The target is a DICT domain-containing protein from Haloferacaceae.

Target sequence: MSDSARSSLSTFFDDVESPARSLVVVNRREPNAVQNLLRSAFDGQSVAVSESELPDVDDDVVIVVEDGEVVAASPLEDVMNAFLLINSDTYITGRGSVENVDVPDVLTALDDVVFDLRGYPISNKEKLLLILISRHIEQLALQTDSGRLRSTFQRLSRFDDERGTRDVYEALAASGVDVHVYGLSGRHGQIPDEIPDVTVHTGTSADYRRSWCVVFVPERPTDDYAALVAVETGPNVWRGQWTYDADRVRDIDQYLDTNL

Starting nanobody, numbered sequentially along the chain: QVQLQESGGGLVQAGGSLRLSCAASGTSFRFAIMGWYRQAPGKQREWVAGIERFGTTYYADFVKGRFTISRDNAKNTVFLQMNSLKPEDTAVYYCNRRFRGVPLLNSPWGKGTQVTVSS

A model of the two together, with the target as the first chain:
């Protein structure tokens, strides 16, 4: 019934059937160890990882296939540099600038897949995917230079936990984007130094404690929408999903506005 | 293989405007770079404008300030708004889908749409 209110962010995972998505490495010339890293990074996730030889296609390419069609492609080198060869949850691009963030399209194109991801010490790699998608959405907001961004951090001290996060949000605050950040109240939330022109929300609910969201609603409806919703389901273990569907992004935005 | 369909061309007097459209069915091009090209009779095809997957736009010098490229990813459609048209803009206009760093996956050329600008 449309009258039912959502009781938590985790209910957004119940609304979506995962698309049939696969990552295919085409004409691999990199060592087999690289293929093994890619396979391992998605082990246990609802994304098939395989390789193929295709005539008249570049060497060392990664494609995303949905319903038999190529929907995204990136050089394998880009995936290696941004994701496979990074062993720290604290690094995204090495140089930390929002204007220099280059998340491979084959990663951002895995929207609507529900991931169950683990951070350190269980895995050095799986949580990195959420970090990369967060930066992607933040960059989209900055490039659009209008609209509204809502981000939940569990603890606001996380502004300083990941390389470049404060720099990203200072750039967003100086832009045309209406920036809202959410975190736990009191000493347990550890309020960082003021970032001018950011609206800060604090609370104590489970949604504040457990969520990692980045939600962008553009001012112009023909611009791009994006949202990441992730919920911590155990110590540093996450369930996450992102979407570019305008109706779904608006629903998530409205949930945060109403309930946090 | 992706097939793109161009439309919106026609005959217009100099100083006039046209809006071209480029659409595909059955696939998303949100994660692709889209471009407009044109070819006048007896000339080589030349790049006109491009738009990155998330909105950054680029233009050839000869159209800068007069043409605007845009995209609607929900409808899998790319547009070229052409203002202040000149007889030199007379050409068949084509769109093309590309993936960054992967040139052998570029879409094949379609039939294009004829733009004719009279003096």
């Amino acid at each position: 019934m449309s009258d039912s209110a959502r009781s938590s962010l985790s209910t957004f995972f119940d609304d979506v059937e995962s698309p049939a998505r696969s990552l295919v490495v085409v004409n691999r010339r990199e060592p087999n160890a690289v293929q093994n890293l890619l396979r391992s990074a998605f082990d246990g996730q609802s994304v098939a990882v395989s390789e193929s030889e295709l005539p008249d296609v570049d060497d060392d390419v990664v494609i995303v296939v949905e319903d038999g069609e190529v929907v995204a492609a990136s050089p394998l080198e880009d995936v290696m540099n941004a994701f496979l060869l990074i062993n720290s949850d604290t690094y995204i691009t090495g140089r930390g600038s929002v204007e220099n963030v280059d998340v491979p399209d084959v990663l951002t194109a895995l929207d609507d897949v529900v991931f169950d991801l683990r951070g350190y010490p269980i895995s050095n790699k799986e949580k990195l995917l959420l970090i990369l998608i967060s930066r992607h959405i933040e960059q989209l907001a900055l490039q659009t230079d209008s609209g509204r961004l809502r981000s939940t951090f569990q603890r606001l001290s996380r502004f300083d936990d990941e390389r470049g996060t404060r720099d990203v949000y200072e750039a967003l605050a100086a832009s045309g984007v209406d920036v809202h950040v959410y975190g736990l109240s009191g000493r347990h939330g550890q309020i960082p130094d003021e970032i001018p022109d950011v609206t800060v929300h604090t609370g104590t609910s489970a949604d504040y404690r457990r969520s990692w969201c980045v939600v962008f609603v553009p001012e112009r409806p023909t611009d791009d929408y994006a949202a990441l919703v992730a919920v911590e389901t155990g110590p540093n273990v996450w369930r996450g999903q992102w979407t570019y569907d305008a109706d779904r992004v608006r629903d998530i935005d409205q949930y945060l506005d109403t309930n946090l | 293989q992706v097939q793109l369909q161009e439309s919106g061309g026609g005959l217009v007097q100099a100083g006039g405007s046209l809006r071209l459209s480029c659409a595909a069915s059955g696939t998303s091009f949100r994660f692709a770079i889209m471009g407009w090209y044109r070819q006048a009779p007896g000339k080589q095809r030349e790049w006109v404008a491009g738009i990155e997957r998330f909105g950054t736009t680029y233009y050839a010098d000869f159209v800068k300030g007069r043409f605007t490229i845009s995209r609607d990813n929900a409808k899998n459609t790319v547009f070229l708004q052409m203002n202040s048209l000149k007889p030199e803009d007379t050409a068949v206009y084509y769109c093309n889908r590309r993936f960054r760093g992967v040139p052998l996956l570029n879409s094949p050329w379609g039939k294009g749409t004829q733009v004719t600008v009279s003096s």

All structures and rankings here come from computation, and none reflects a measured affinity.

The first design changes the nanobody at F54L in CDR2 and V102N in CDR3. F54 packs against target H136, L140 and D224, and V102 against target V61, A73, S74 and P75. The design ranks far below the starting sequence, which remains the incumbent. No reliable binding mode emerges. Losing an aromatic ring or placing an amide on a largely nonpolar patch could each be responsible.

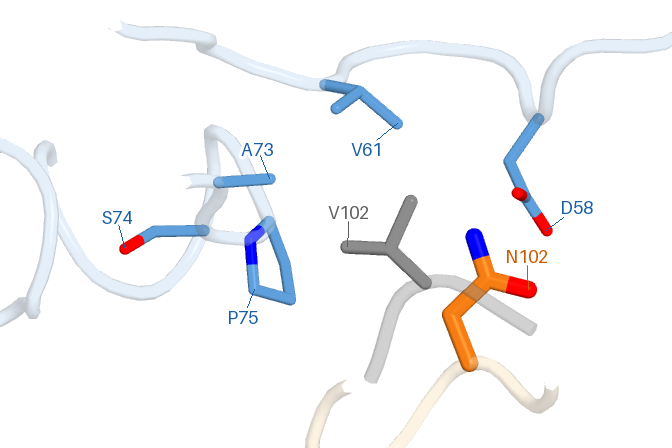
V102N near target V61, A73, S74 and P75, with the old side chain gray, the new one orange and target residues blue. Dashes in these pictures mark polar contacts in a single prediction; a bond that most other predictions lack is treated as absent in the text.

F31Y and R53Y are tested together. F31, in CDR1, lies against target A72, T108, A109 and Y244, while R53, in CDR2, packs on target D105 and forms a salt bridge with it. The pair ranks much worse, and the model cannot place the nanobody with confidence. Tyrosine cannot replace the charge pairing with D105, a plausible cause, although the two changes are not separated here.

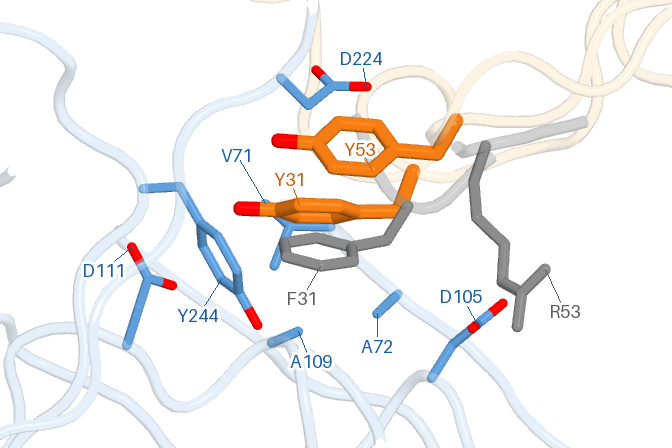
F31Y and R53Y with target A72, D105, A109 and Y244.

R30Y replaces a CDR1 arginine that rests against target Y244. This change alone is predicted to destabilize the complex severely, leaving its geometry uncertain. The packing contact does not explain so large an effect, but the arginine's charge may matter on this acidic target.

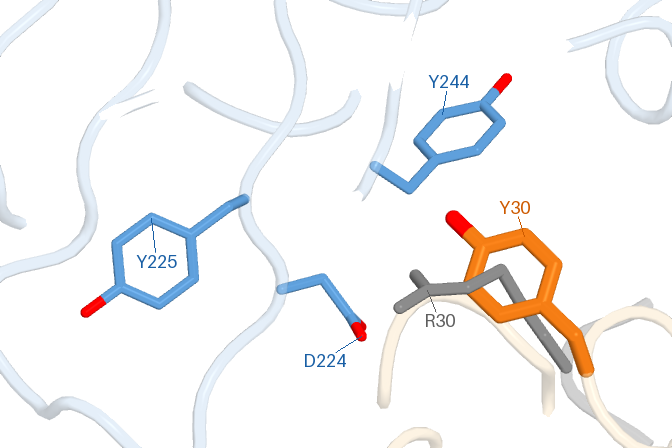
R30Y beside target D224, Y225 and Y244.

The next design combines T27I, R53V and R100Y. T27, in CDR1, grazes target E69, V70 and V71, and R100, in CDR3, grazes target A73, P75 and D105. R53 holds the salt bridge to D105. The combination ranks far lower and yields no dependable pose. It removes two positive charges near an aspartate, which may be the cost, but no single change can be blamed.

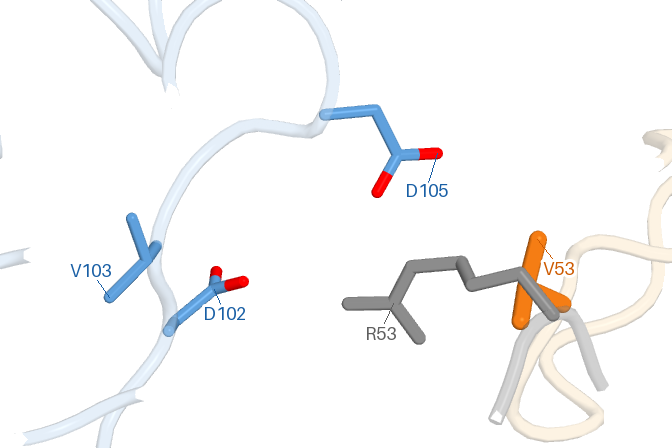
R53V near target D102, V103 and D105.

R53Y is then paired with L104I. Besides R53's bridge to target D105, this affects a CDR3 leucine that packs along target D56, V57 and D58 and hydrogen bonds to D58 through its backbone. The design ranks much worse than the incumbent. The nanobody docks differently, with Y53 only brushing target V57 and I104 making no lasting contact. Loss of the salt bridge is again a suspect, though a β-branched residue at 104 could also disturb the loop.

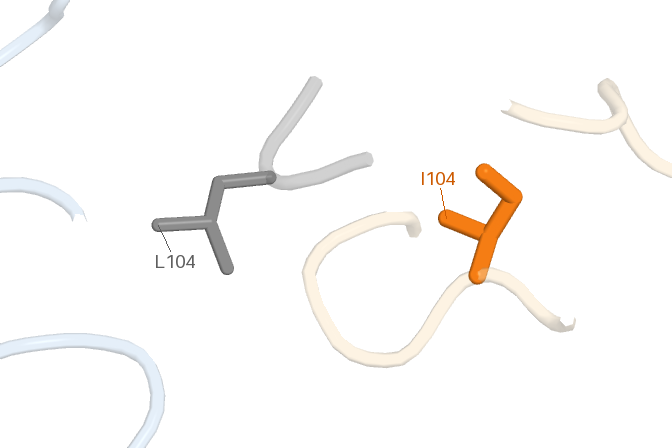
Close-up of L104I, with no target residue near enough to be drawn.

V102F and P103Q alter adjacent CDR3 residues, the valine on target V61, A73, S74 and P75 and the proline against target D58. The result ranks lower. F102 now lies across target V57, V61, I63, V70 and A73, Q103 has no steady partner, and the nanobody's L104 stops packing on D58. The larger ring appears to find new nonpolar surface at the expense of the neighboring loop contacts.

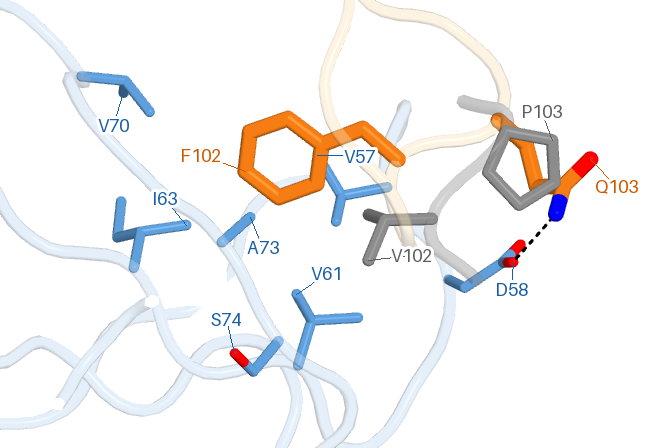
V102F and P103Q among target V57, D58, V61, I63, V70 and A73.

V102I adds one methylene group to the valine that covers target V61, A73, S74 and P75. The design ranks worse. I102 touches only target V57 and V61, and L104 no longer packs on target V57 or D58. Nanobody G101 gains a backbone hydrogen bond to D58, and framework D72 reaches target T222, without making up the difference. Even slightly more bulk seems to shift the loop.

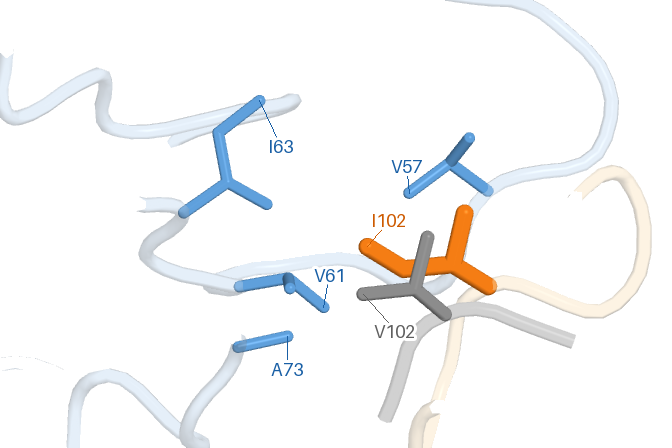
V102I with target V57, V61, I63 and A73.

V102F is next tested alone, on the same patch of target V61, A73, S74 and P75. The change is predicted to destabilize the complex. F102 keeps the valine's partners, but L104 again loses its packing on target D58. That loss is shared by all the designs with phenylalanine or isoleucine here, suggesting that valine's small size lets the rest of the loop settle against the target.

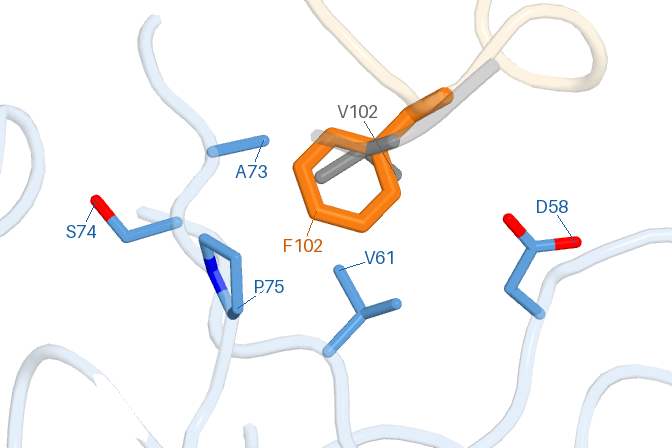
V102F against target D58, V61, A73, S74 and P75.

R100H changes the arginine that only skims target A73, P75 and D105. This design ranks higher and becomes the incumbent. H100 is just as loosely engaged with the same residues, while F54 loses its packing on target D224 and L104 its packing on target D56. The contacts do not account for the gain.

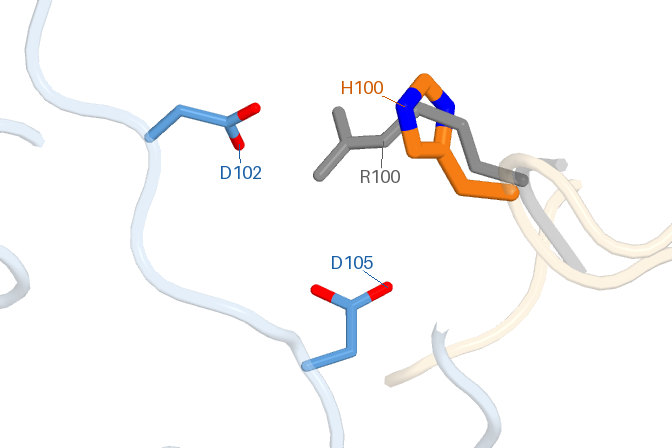
R100H near target D102 and D105.

With H100 in place, F31I and F99I replace two aromatic residues. F31 sits on target A72, T108, A109 and Y244, and F99, in CDR3, covers the target strand at V70, V71, A72 and A73. The design ranks far worse, with no trustworthy placement of the nanobody. Isoleucine is also hydrophobic, so the breadth and flatness of a ring probably matter at one or both positions.

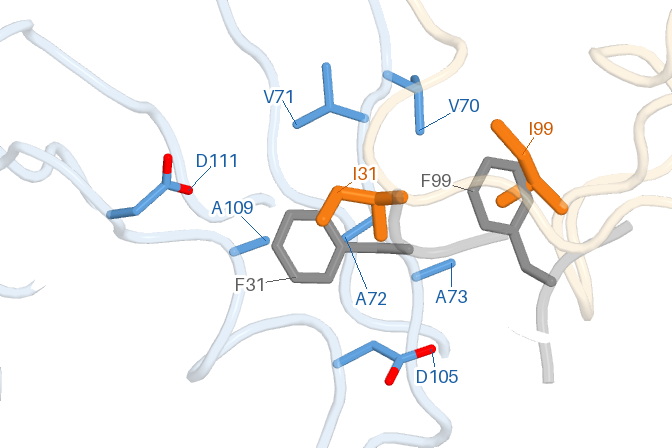
F31I and F99I beside target V70, V71, A72, A73 and A109.

Another design carries F29I, T57A and L104N. Nanobody F29 and T57 have no persistent contact with the target, whereas L104 packs on target V57 and D58 and makes a backbone hydrogen bond to D58. The design ranks better, and all three changes pass into the incumbent. N104 retains the backbone bond and the packing on D58 and adds a side-chain hydrogen bond to it. Framework Q1 also gains a backbone hydrogen bond to target E69. An amide suits an aspartate partner, making L104N the likeliest contributor, but I29 and A57, still out of contact, could act indirectly.

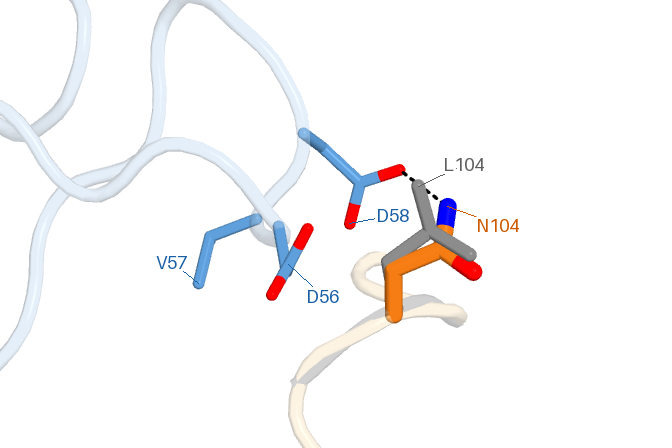
L104N alongside target D56, V57 and D58.

F31Y, R53P and P103Q follow as a set. F31 contacts target A72, T108, A109 and Y244, R53 pairs with target D105, and P103 rests on target D58. A large drop in rank results. The nanobody adopts another pose, with Y31 on target V61, A73 and P75, P53 on A73, and the Q103 backbone bonded to target D224. Proline removes the charge at 53 and constrains the CDR2 backbone, which may contribute to the move.

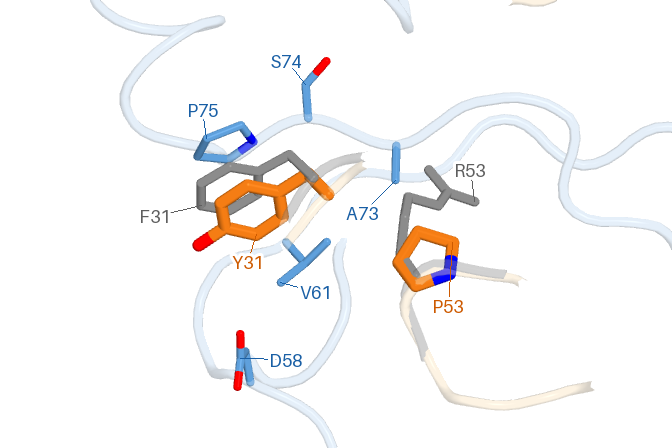
F31Y and R53P with target D58, V61, A73, S74 and P75.

F54Y is combined with H100K. In the incumbent, F54 packs on target H136 and Q143, and H100 lightly touches target A73, S74, P75 and D105. The pair is predicted to stabilize the complex and is carried forward. Y54 hydrogen bonds to H136 and packs on H136, L140 and D224, while K100 forms a salt bridge with target D102. R53 trades its packing on D105 for hydrogen bonds to target T108 and H136, and F31 loses contact with T108. Both new side chains appear to find polar partners that their predecessors left unused, so either may supply the gain.

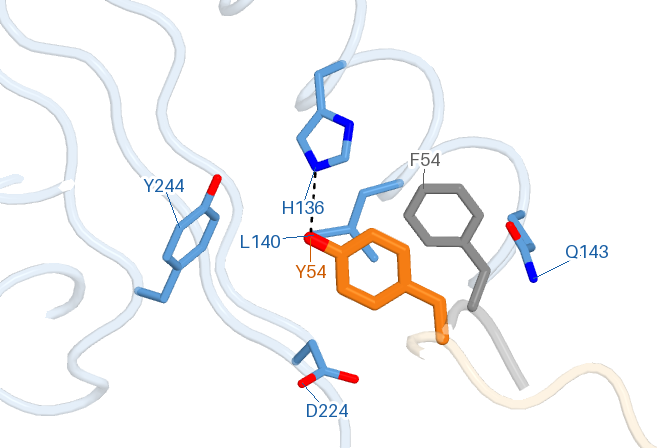
F54Y among target H136, L140, Q143, D224 and Y244.

F31Y is now made alone, where the phenylalanine packs on target V71, A72, A109 and Y244. The ranking is essentially unchanged, and the incumbent keeps F31. Y31 preserves these contacts and adds packing and a hydrogen bond with target D111, but R53 loses its bond to target H136, so the effects may cancel. This tolerance points toward the accompanying changes as the problem in the earlier F31Y designs, although their backgrounds differ.

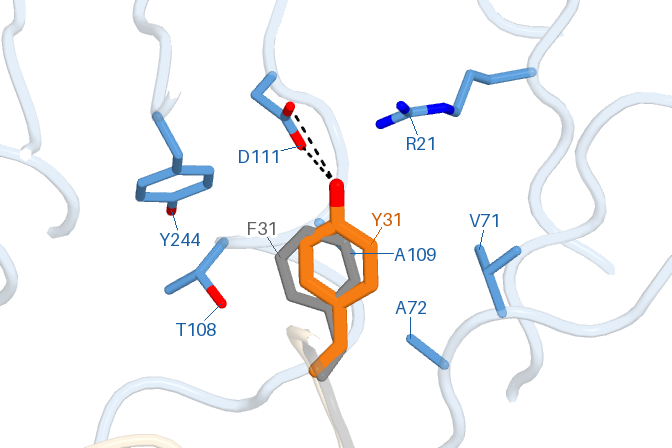
F31Y with target V71, A72, A109, D111 and Y244.

Y58N changes a CDR2 tyrosine with no stable contact to the target. The design ranks level with the incumbent and is not adopted. N58 also stays clear of the target, consistent with a position outside the interface.

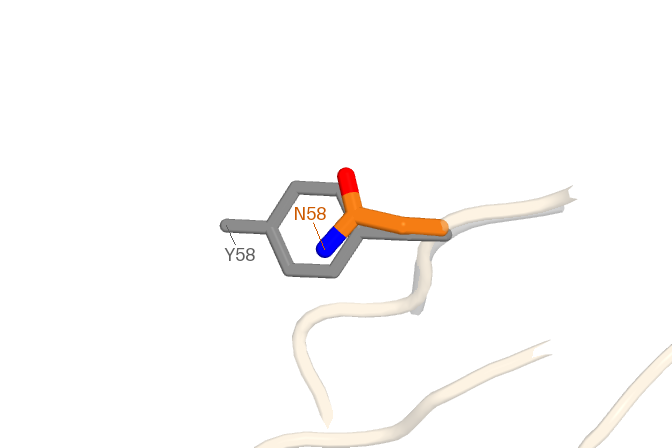
Close-up of Y58N, with no target residue within drawing range.

F99E and P103V replace the ring lying on target V70 through A73 and the proline touching target D58. The design ranks far lower, and its binding mode is unresolved. A carboxylate is a poor match for valines and alanines on an already acidic protein, so F99E is the more likely cause, though losing the proline's rigidity may add to it.

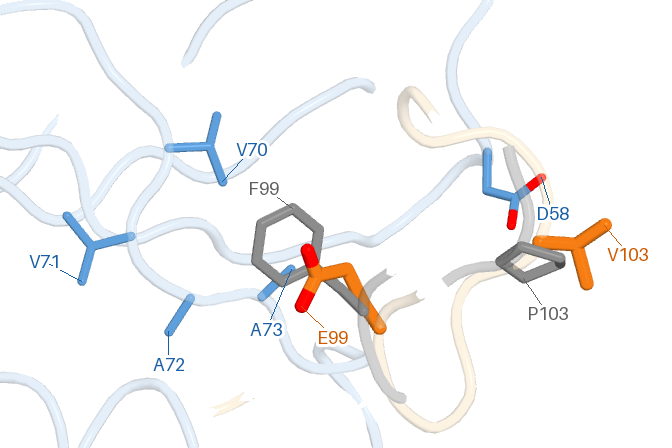
F99E and P103V near target D58, V70, V71, A72 and A73.

Y54T is tested with N104K. Y54 bonds to target H136 and packs on H136, L140 and D224, while N104 bonds to target D58 through both backbone and side chain. The design ranks worse and is set aside. T54 reaches only target Q143. K104 lies along target D56, V57 and D58 and keeps the backbone bond, but forms no salt bridge. R53 loses its bonds to target T108 and H136 and packs on D105 again, and F31 exchanges target V71 for T108. Threonine is probably too short to stand in for tyrosine, and lysine does not reproduce the amide's hydrogen bond.

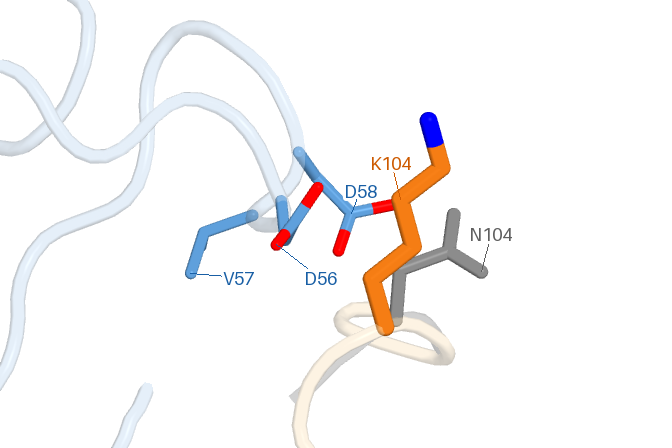
N104K next to target D56, V57 and D58.

The best design overall carries F29I, F54Y, T57A, R100K and L104N. It ranks far above the starting nanobody, and its interface is predicted with confidence.

Final sequence: QVQLQESGGGLVQAGGSLRLSCAASGTSIRFAIMGWYRQAPGKQREWVAGIERYGTAYYADFVKGRFTISRDNAKNTVFLQMNSLKPEDTAVYYCNRRFKGVPNLNSPWGKGTQVTVSS

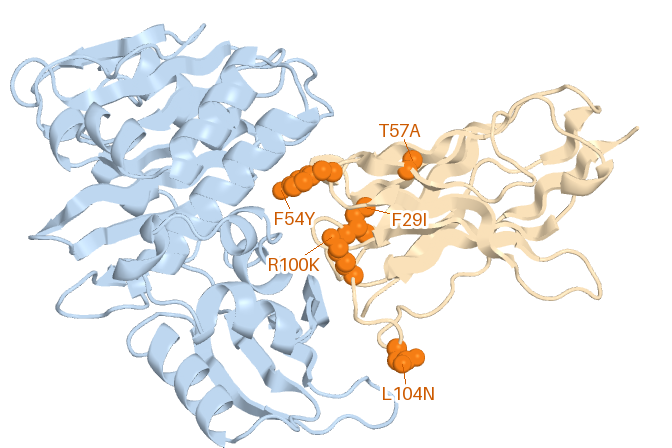
The final complex, with the target pale blue, the nanobody pale orange and side chains that differ from the start as orange spheres.

For this target, the predictions favor a nonpolar center surrounded by partners for its acidic residues. On the nanobody, the center calls for an aromatic ring at 99 over target V70 through A73, phenylalanine or tyrosine at 31 against target A72, A109 and Y244, and a compact valine at 102 on target V61, A73, S74 and P75. Around it, the best design places R30, R53 and K100 in salt bridges with target D224, D105 and D102, respectively. Y54 offers a ring and a hydroxyl to target H136, and P103 and N104 hold the loop against target D58.

The predictions disfavor tyrosine at 30 and larger side chains at 102, each shown by single changes. Every design that replaces R53, F99 or P103, or removes the ring at 31 or 54, also ranks lower, although that evidence comes from combined changes. Additional contacts are not enough in themselves, and the designs that rank higher keep the central packing intact.